Side-chain swaps in a nanobody directed at an ArsR-type domain

The target is an HTH arsR-type domain-containing protein from Pseudomonadota.

Target sequence: MDEIHAVSALSALAQTSRLQVFRLLVRNGPAGLAAGDIAQKLAIPHNTLSTHLAILTRAGLLDSTRFGRSIVYRIDPEGIQQLLNHLIQDCCNGKPELCGPLLSSPSARRRTATT

Starting nanobody, numbered sequentially along its chain: QVQLAETGGGLVQPGGARTLSCAASESSIKIAFMGWYRQAPGKPRELVAEIFSSGLELYGDSLKGRFTISRDNAANTVNLQMNNLAPEDTALYYCNAKITEGDEKRRYWGQGTQVTVSS

Co-folded model of the target and the binder:
């Protein structure tokens, strides 16, 4: 993930409703939620939610799947991983042990691949 | 244009096992993830399993650890091992893939393969 894409992702999260949507979908898990269910759970108007979902999806933070007239949203775990890697490795001077459990470094996992 | 080919469907007895396979038509494509969804008649579609290029595996909540997804990167193929099958697993199983094409990611679906669990 380059800096422009990282700024886009951070900007997408820098709004109260969008952060609430994002965290709801993290807790919900990989099956996702339809837009109507998200609107109901968060008490957000459908037109406003539709805009928030579009922003989060375009930023690479959500994935969507269409079933006829229904769209189901979930987190994009690859998008989250790329953003965290950008923030943590650069901030921690490339030493993932300083950032605790937030970082899974390939160098930290080298021995689990058994040589 | 990418095509997804499912194989391995069919009739199986309760308690049995089955492996579904899905292959992408082009070997030079960049696949972000591949996986399986299923839909029983009159039911909403549900996630079965997905595997990402990173090796991350995601499973639907209703599977209770009976299914395992794996990927053969050399063949752009994913396999779904289904164990201890029950009548509620009867569904049309769809392969899906999300493929990176330049700066965009596009989702593709297979035609589906039927798995029927009955004695």
């Amino acid at each position: 993930m380059d800096e422009i894409h990282a700024v886009s992702a951070l900007s997408a999260l820098a709004q109260t409703s969008r952060l609430q949507v994002f965290r709801l979908l993290v807790r919900n898990g990989p099956a996702g939620l339809a837009a109507g269910d998200i609107a109901q759970k968060l008490a957000i108007p459908h037109n406003t939610l539709s805009t928030h979902l579009a922003i989060l999806t375009r930023a690479g933070l959500l994935d969507s799947t269409r079933f006829g007239r229904s769209i189901v949203y979930r987190i994009d775990p690859e998008g989250i991983q790329q953003l965290l890697n950008h923030l943590i490795q650069d901030c921690c001077n490339g030493k993932p042990e300083l950032c605790g459990p937030l970082l899974s470094s390939p160098s930290a996992r080298r021995r689990t691949a058994t040589t | 244009q990418v095509q997804l080919a499912e194989t391995g469907g069919g009739l199986v007895q309760p308690g049995g096992a089955r492996t579904l396979s899905c292959a992408a038509s082009e070997s030079s494509i960049k696949i972000a993830f591949m996986g399986w969804y299923r839909q029983a008649p009159g039911k909403p579609r549900e996630l079965v399993a997905e595997i990402f290029s990173s090796g991350l595996e995601l499973y639907g909540d209703s599977l209770k650890g009976r299914f395992t997804i794996s990927r053969d990167n050399a063949a752009n193929t994913v396999n779904l091992q289904m164990n201890n099958l029950a009548p509620e697993d009867t569904a049309l199983y769809y392969c899906n893939a999300k493929i990176t094409e330049g700066d965009e990611k596009r989702r593709y679906w297979g035609q589906g393969t039927q798995v029927t669990v009955s004695s």

Binding was never measured, and every structure and effect described here is a computed prediction.

The first round makes the swaps F33Y+L58F in the nanobody. Phe33, in CDR1, only grazes the target's Asp63 and Arg74, while Leu58, in CDR2, rests against its Pro30. Predicted affinity is essentially unchanged, and the starting design remains the current lead. Tyr33 hydrogen-bonds to Asp63 and Arg74, and Phe58 extends over Pro30, Arg74 and Pro77. These extra contacts bring no net benefit, whether because both swaps are neutral or because one offsets the other.

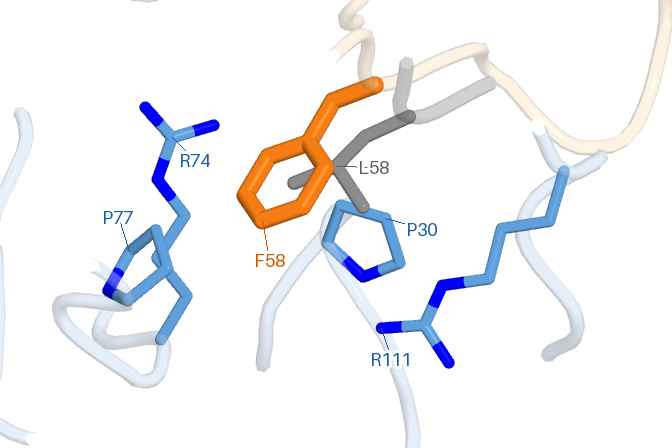
The L58F swap beside target Pro30, Arg74 and Pro77, with the old side chain in gray, the new one in orange and target residues in blue. Dashes in these pictures mark polar contacts in a single prediction; the text follows the consensus of the predictions, so the two can differ.

Round two tries L56I in CDR2, where the leucine lies against Pro77 in a target helix. The predicted effect is positive, and this design becomes the current lead. Ile56 keeps the proline contact, while the nanobody's Ser54 gains a hydrogen bond and close contact with target Glu78, and its Lys98 bonds to the backbone of target Ser64. Isoleucine is similarly hydrophobic but branches nearer the main chain, which may seat the loop better.

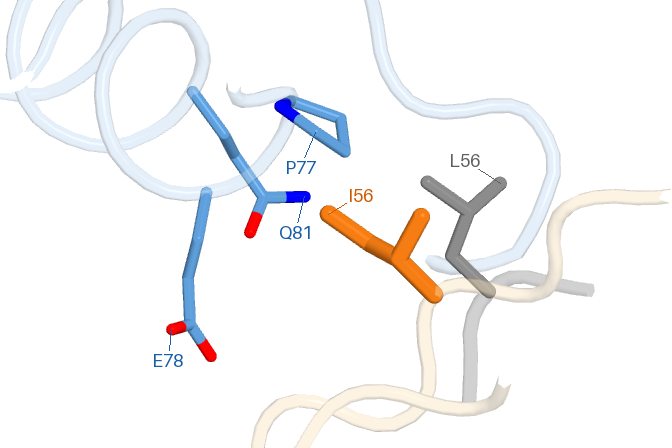
The L56I swap with target Pro77, Glu78 and Gln81.

F33E+F52S replaces two of the nanobody's aromatic rings: Phe33, now against target Asp63, and Phe52 of CDR2, which covers target Pro77 and Glu78. A large predicted loss follows, and the pair is dropped. The complex cannot be modelled reliably. A glutamate could be repelled by Asp63, and serine offers the proline little nonpolar surface, so either swap might be responsible.

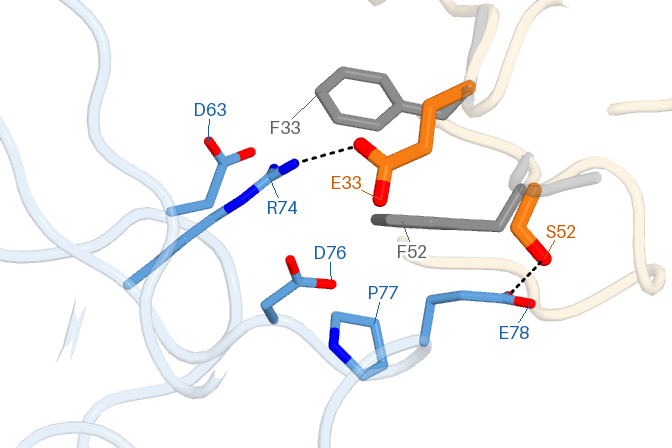
F33E+F52S near target Asp63, Arg74, Pro77 and Glu78.

Next comes S53Y+S54T, at neighbouring CDR2 serines that both hydrogen-bond to the target's Glu78. Predicted affinity is lower, so the serines stay. Tyr53 only brushes Glu78 and the target's Thr115, and Thr54 retains a hydrogen bond to Glu78 but lacks the backbone bond that Ser54 made. Bulkier residues may fit less well around this carboxylate, though their separate effects are unknown.

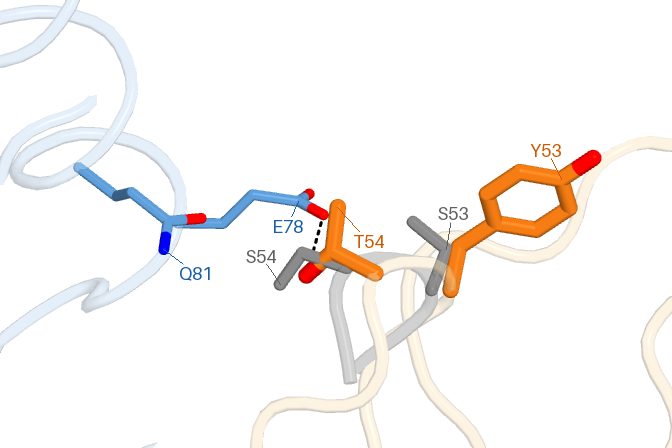
S53Y+S54T with target Glu78 and Gln81.

Round five turns to CDR1 with A32S+F33V. The nanobody's Ala32 has only a marginal contact with target Glu78, and Phe33 leans on target Asp63. The result is a predicted loss, and neither swap is kept. Neither new residue holds a steady contact, and the bond from nanobody Lys98 to the target's Ser64 backbone disappears. Both side chains are probably too short to reach the target usefully.

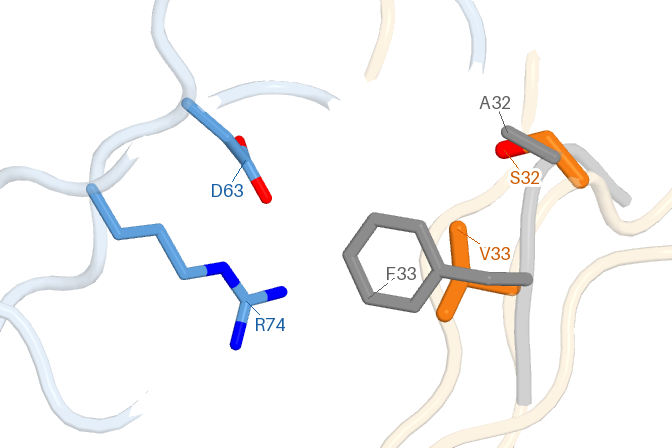
A32S+F33V with target Asp63 and Arg74.

With F33Q+F52D, the swaps again fall on the nanobody rings that meet target Asp63 and the Pro77 and Glu78 pair, respectively. The predicted effect is strongly negative, and the current lead stands. No dependable binding arrangement emerges. Asp52 would bring negative charge close to Glu78, but the feature shared with round three is the removal of both rings, which suggests that at least one is needed.

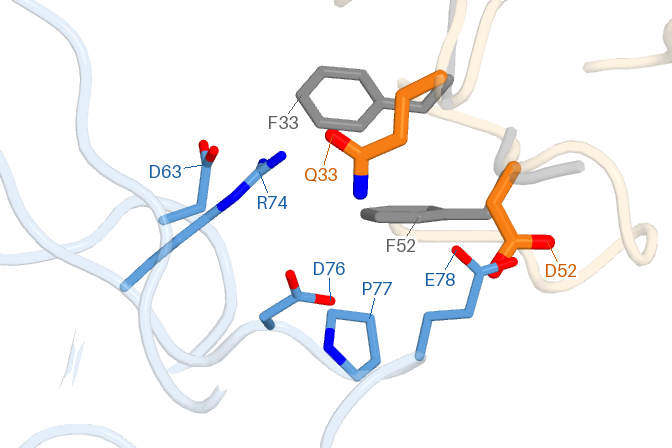
F33Q+F52D, laid onto the earlier design's pose, with target Asp63, Arg74, Pro77 and Glu78.

Round seven combines I56M+R107L. The nanobody's Ile56 touches target Pro77. Its Arg107, in CDR3, forms a salt bridge with target Asp63 and both hydrogen-bonds to and lies against Thr65 on the same strand, despite the like charge of target Arg74 nearby. Predicted affinity is much lower, and the variant is set aside. Its position on the target is uncertain. Leucine cannot supply the arginine's polar bonds, although the methionine may also contribute.

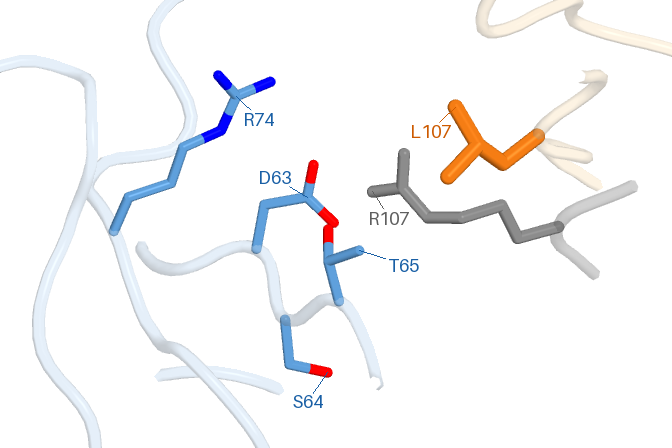
The R107L swap with target Asp63, Ser64, Thr65 and Arg74.

R107I then changes that same nanobody arginine, the partner of target Asp63 and Thr65, on its own. This gives a large predicted loss, so Arg107 is retained. Again the nanobody has no reliable placement, and here a single swap accounts for it. The salt bridge and hydrogen bond appear to be worth far more than any relief from repulsion by target Arg74.

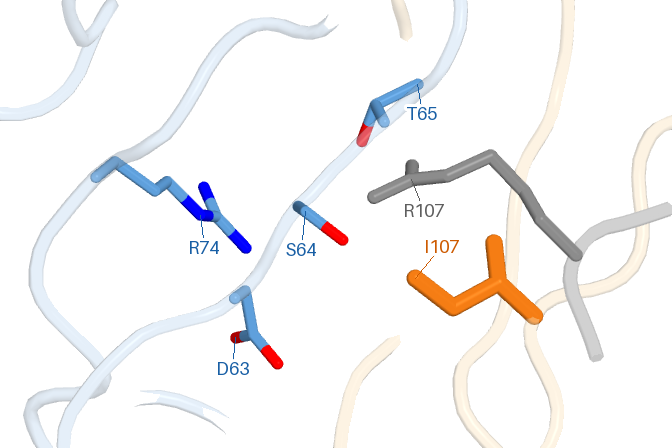
The R107I swap with target Asp63, Ser64, Thr65 and Arg74.

In L58K+R107S, a lysine replaces the nanobody leucine now lying against target Pro30 and Pro77, and a serine replaces the arginine bonded to Asp63 and Thr65. The predicted effect is sharply negative, leaving the current lead in place. The complex is too uncertain for contacts to be read. Serine is polar but short and uncharged, and since removing Arg107 was already enough to disrupt the model, little can be concluded about Lys58.

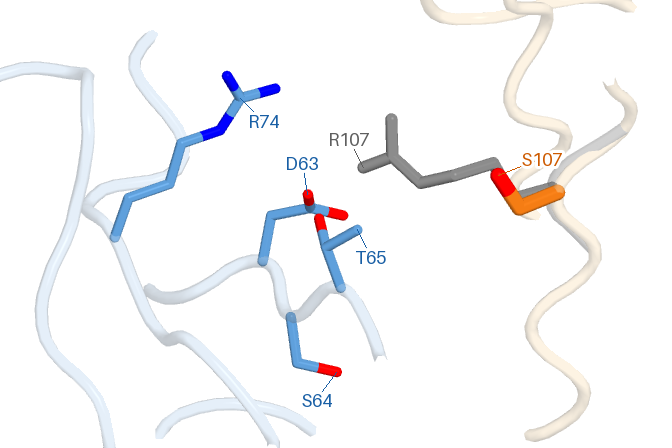
R107S, laid onto the earlier design's pose, with target Asp63, Ser64, Thr65 and Arg74.

Round ten is S53T, which adds a methyl group to a CDR2 serine hydrogen-bonded to target Glu78. There is no appreciable predicted change, and the current lead keeps its serine. Thr53 makes only a faint contact with Glu78, so the hydrogen bond from this position seems dispensable.

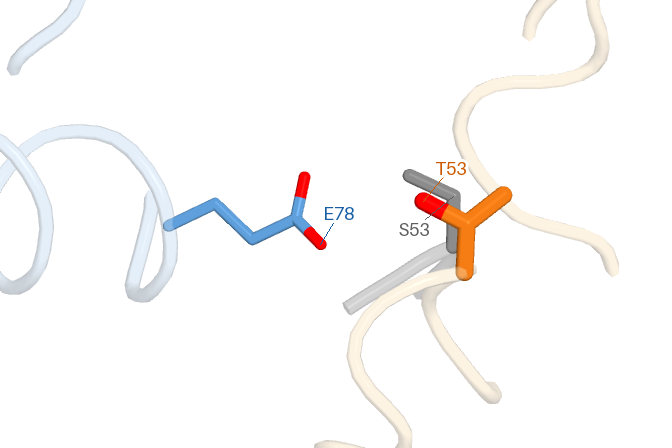
The S53T swap with target Glu78.

E50T+L58Y alters two CDR2 residues: Glu50, which forms a salt bridge with Arg74 on a target strand, and Leu58, which meets the target's Pro30 and Pro77. Predicted affinity falls far below that of the current lead, and both swaps are discarded. No trustworthy model of the complex results. Because a ring at position 58 was accommodated in round one, the lost salt bridge is the likelier cause, though the tyrosine hydroxyl cannot be cleared.

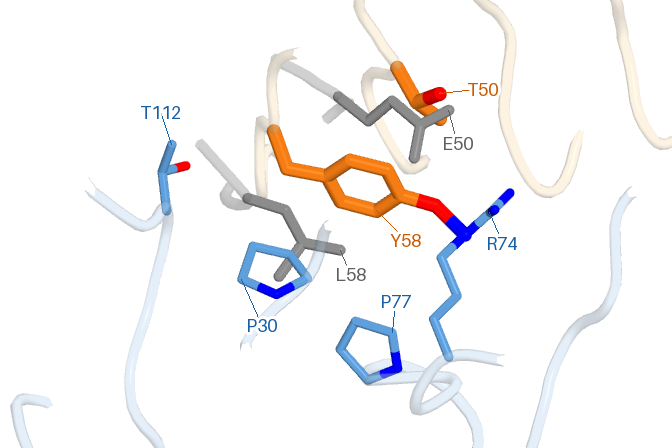
E50T+L58Y with target Pro30, Arg74 and Pro77.

Round twelve, F52A, removes the nanobody ring that covers target Pro77 and Glu78. The predicted effect is negative, and Phe52 stays. Ala52 touches only Glu78. The nanobody's Phe33 trades its contact with target Asp63 for one with Pro77, while its Lys98 settles against Asp63. The neighbouring ring seems to fill part of the vacancy, without making up for the missing bulk.

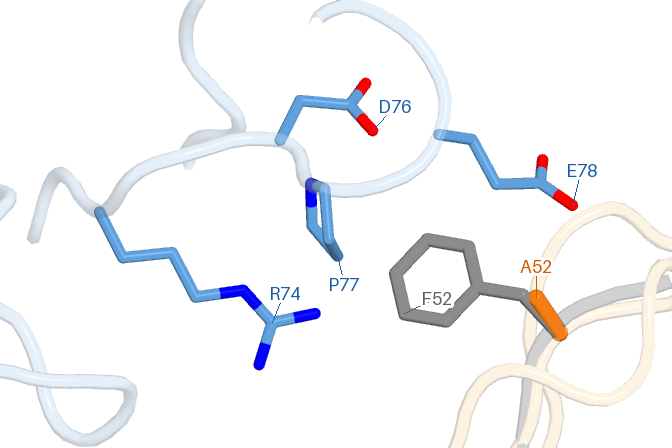
The F52A swap with target Arg74, Asp76, Pro77 and Glu78.

F52Y+K98L adds a hydroxyl to the same ring over Pro77 and Glu78 and replaces Lys98 of CDR3, which forms a salt bridge with target Asp63 and bonds to the Ser64 backbone. The outcome is a large predicted loss, and the pair is not adopted. The nanobody cannot be placed with confidence. Exchanging a charged partner of Asp63 for a hydrocarbon is the more drastic change and echoes the swaps at Arg107, but this round alone cannot separate the two.

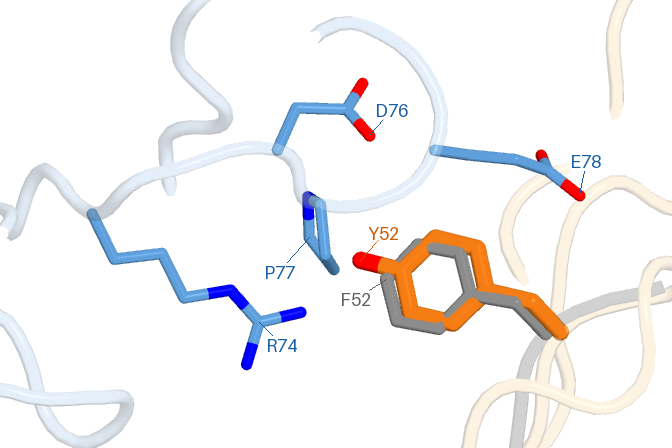
The F52Y swap with target Arg74, Asp76, Pro77 and Glu78.

Round fourteen pairs A32Y+F52Y, at the nanobody alanine that skims target Glu78 and the phenylalanine over Pro77 and Glu78. Predicted affinity is higher, and both tyrosines enter the current lead. Tyr32 hydrogen-bonds to Asp76 in a target loop and lies against Asp76 and Glu78. Tyr52 preserves the old ring's contacts and adds a hydrogen bond to target Arg74. Nanobody Ser54 loses part of its hold on Glu78, and Lys98 its bond to the Ser64 backbone. Tyrosine plausibly suits this patch by offering both a broad surface and a hydroxyl for charged neighbours, though neither swap can be credited alone. That Tyr52 is accommodated here also points to K98L as the problem in the previous round.

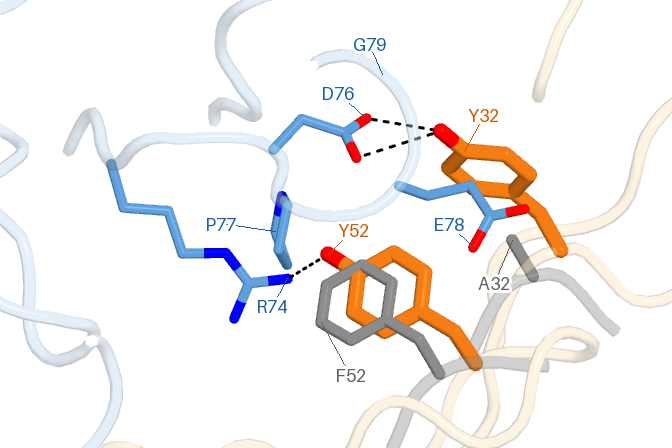
A32Y+F52Y with target Arg74, Asp76, Pro77 and Glu78.

Y52R+I56V follows in CDR2. Tyr52 bonds to target Arg74 and covers Pro77 and Glu78, while Ile56 now touches target Pro77 and Gln81. A predicted loss results, and the current lead is unchanged. Arg52 keeps the contacts with Pro77 and Glu78 and forms salt bridges with target Asp76 and Glu78, but it sits near the positive Arg74. Val56 has no stable contact, and nanobody Leu58 loses touch with Pro77. Repulsion and thinner coverage of the proline may together outweigh the new salt bridges.

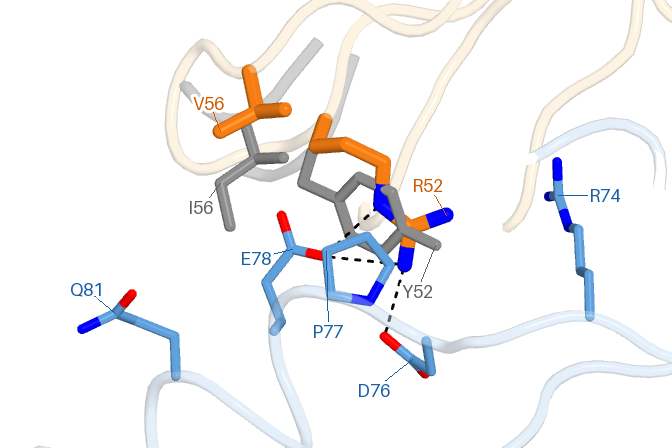
Y52R+I56V with target Arg74, Asp76, Pro77, Glu78 and Gln81.

Round sixteen introduces L58D+R107Y. The nanobody's Leu58 lies against target Pro30, Arg74 and Pro77, and its Arg107 still engages Asp63 and Thr65. Predicted affinity drops steeply, so neither swap is carried forward. The modelled complex is unreliable. Tyrosine lacks the charge to pair with Asp63, like every other replacement for Arg107, and an aspartate between two prolines may add a further penalty.

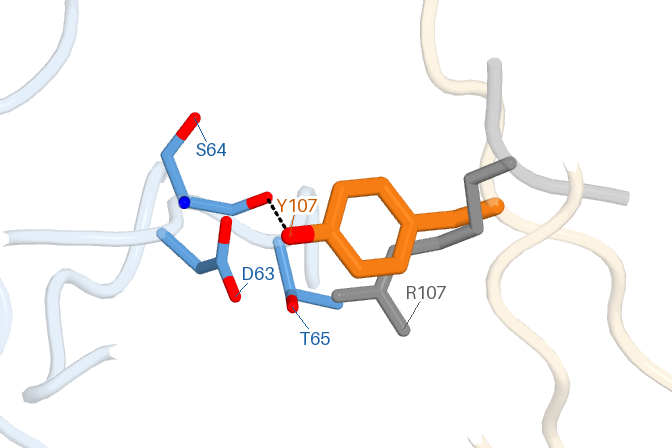
The R107Y swap with target Asp63, Ser64 and Thr65.

F33Y+E50D modifies the nanobody ring resting on target Asp63 and shortens the acid paired with target Arg74. It yields a predicted gain and becomes the current lead. Tyr33 adds a hydrogen bond to Asp63, and Asp50 maintains the salt bridge. Nanobody Arg107 is no longer close to Arg74, and Ile56 gives up its contact with target Gln81. The new bond and the eased repulsion could both help. However, F33Y brought no net gain in round one, so the benefit may depend on Asp50 or on other differences between the designs.

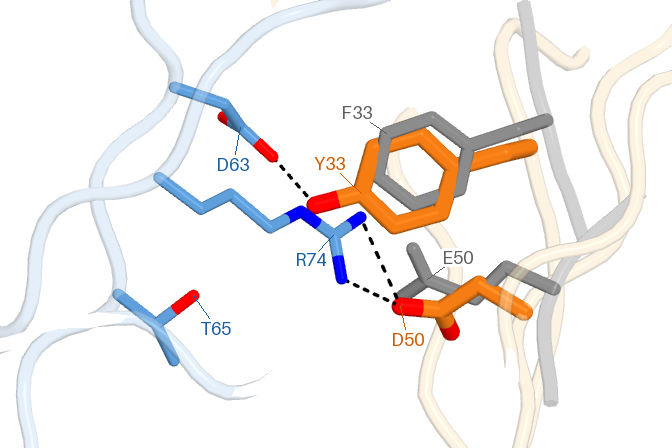
F33Y+E50D with target Asp63, Thr65 and Arg74.

Y52L+L58M changes the nanobody tyrosine that bonds to target Arg74 and covers Pro77 and Glu78, along with the leucine against Pro30, Arg74 and Pro77. The predicted effect is strongly negative, and both swaps are rejected. Leu52 and Met58 touch much the same target residues as before, but the hydrogen bond to Arg74 is gone. That bond hardly explains so large a drop, since Phe52 also lacked it. Losing the flat ring or introducing a flexible methionine may matter, but the contacts do not settle the question.

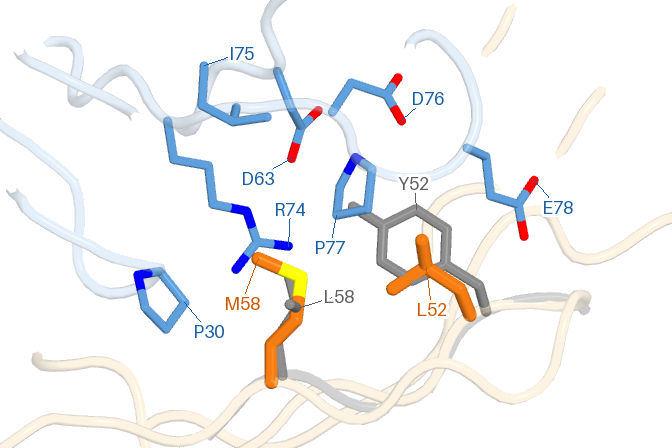
Y52L+L58M with target Pro30, Arg74, Pro77 and Glu78.

The best design overall is that of round seventeen, carrying A32Y+F33Y+E50D+F52Y+L56I. Its interface is modelled with confidence, and its predicted affinity is much higher than that of the starting nanobody.

Final sequence: QVQLAETGGGLVQPGGARTLSCAASESSIKIYYMGWYRQAPGKPRELVADIYSSGIELYGDSLKGRFTISRDNAANTVNLQMNNLAPEDTALYYCNAKITEGDEKRRYWGQGTQVTVSS

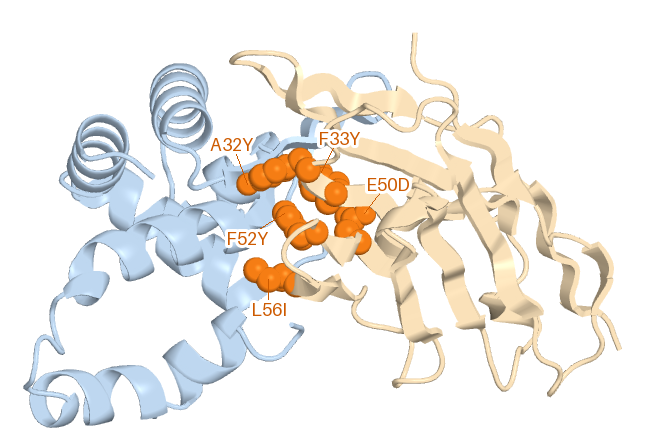
The whole final complex, with the target in pale blue, the nanobody in pale orange and the side chains that differ from the start as orange spheres.

For this target, the predictions favor a binder that matches the charges on its strands. Target Asp63 is met by the nanobody's Arg107 and Lys98, with Arg107 also bonding to target Thr65 and the Ser64 backbone. Target Arg74 is met by an acid at nanobody position 50, aspartate in the best design. The evidence is firmest for Arg107, since positions 50 and 98 were changed only alongside other swaps.

Around these salt bridges, the predictions favor tyrosines at nanobody positions 32, 33 and 52, which hydrogen-bond to target Asp76, Asp63 and Arg74, respectively. Target Pro77 is best covered by the ring at 52 together with Ile56 and Leu58, and target Glu78 takes a hydrogen bond from the small Ser54. The nanobody framework completes the interface, with Tyr37, Arg45 and Trp109 against target Phe67 and Leu47 against Pro30 and Ala31, although these positions were never varied. The changes to avoid are neutralizing the partners of Asp63 and Arg74, removing the rings at 33 and 52, and reducing the nonpolar cover over Pro77, even in exchange for new salt bridges.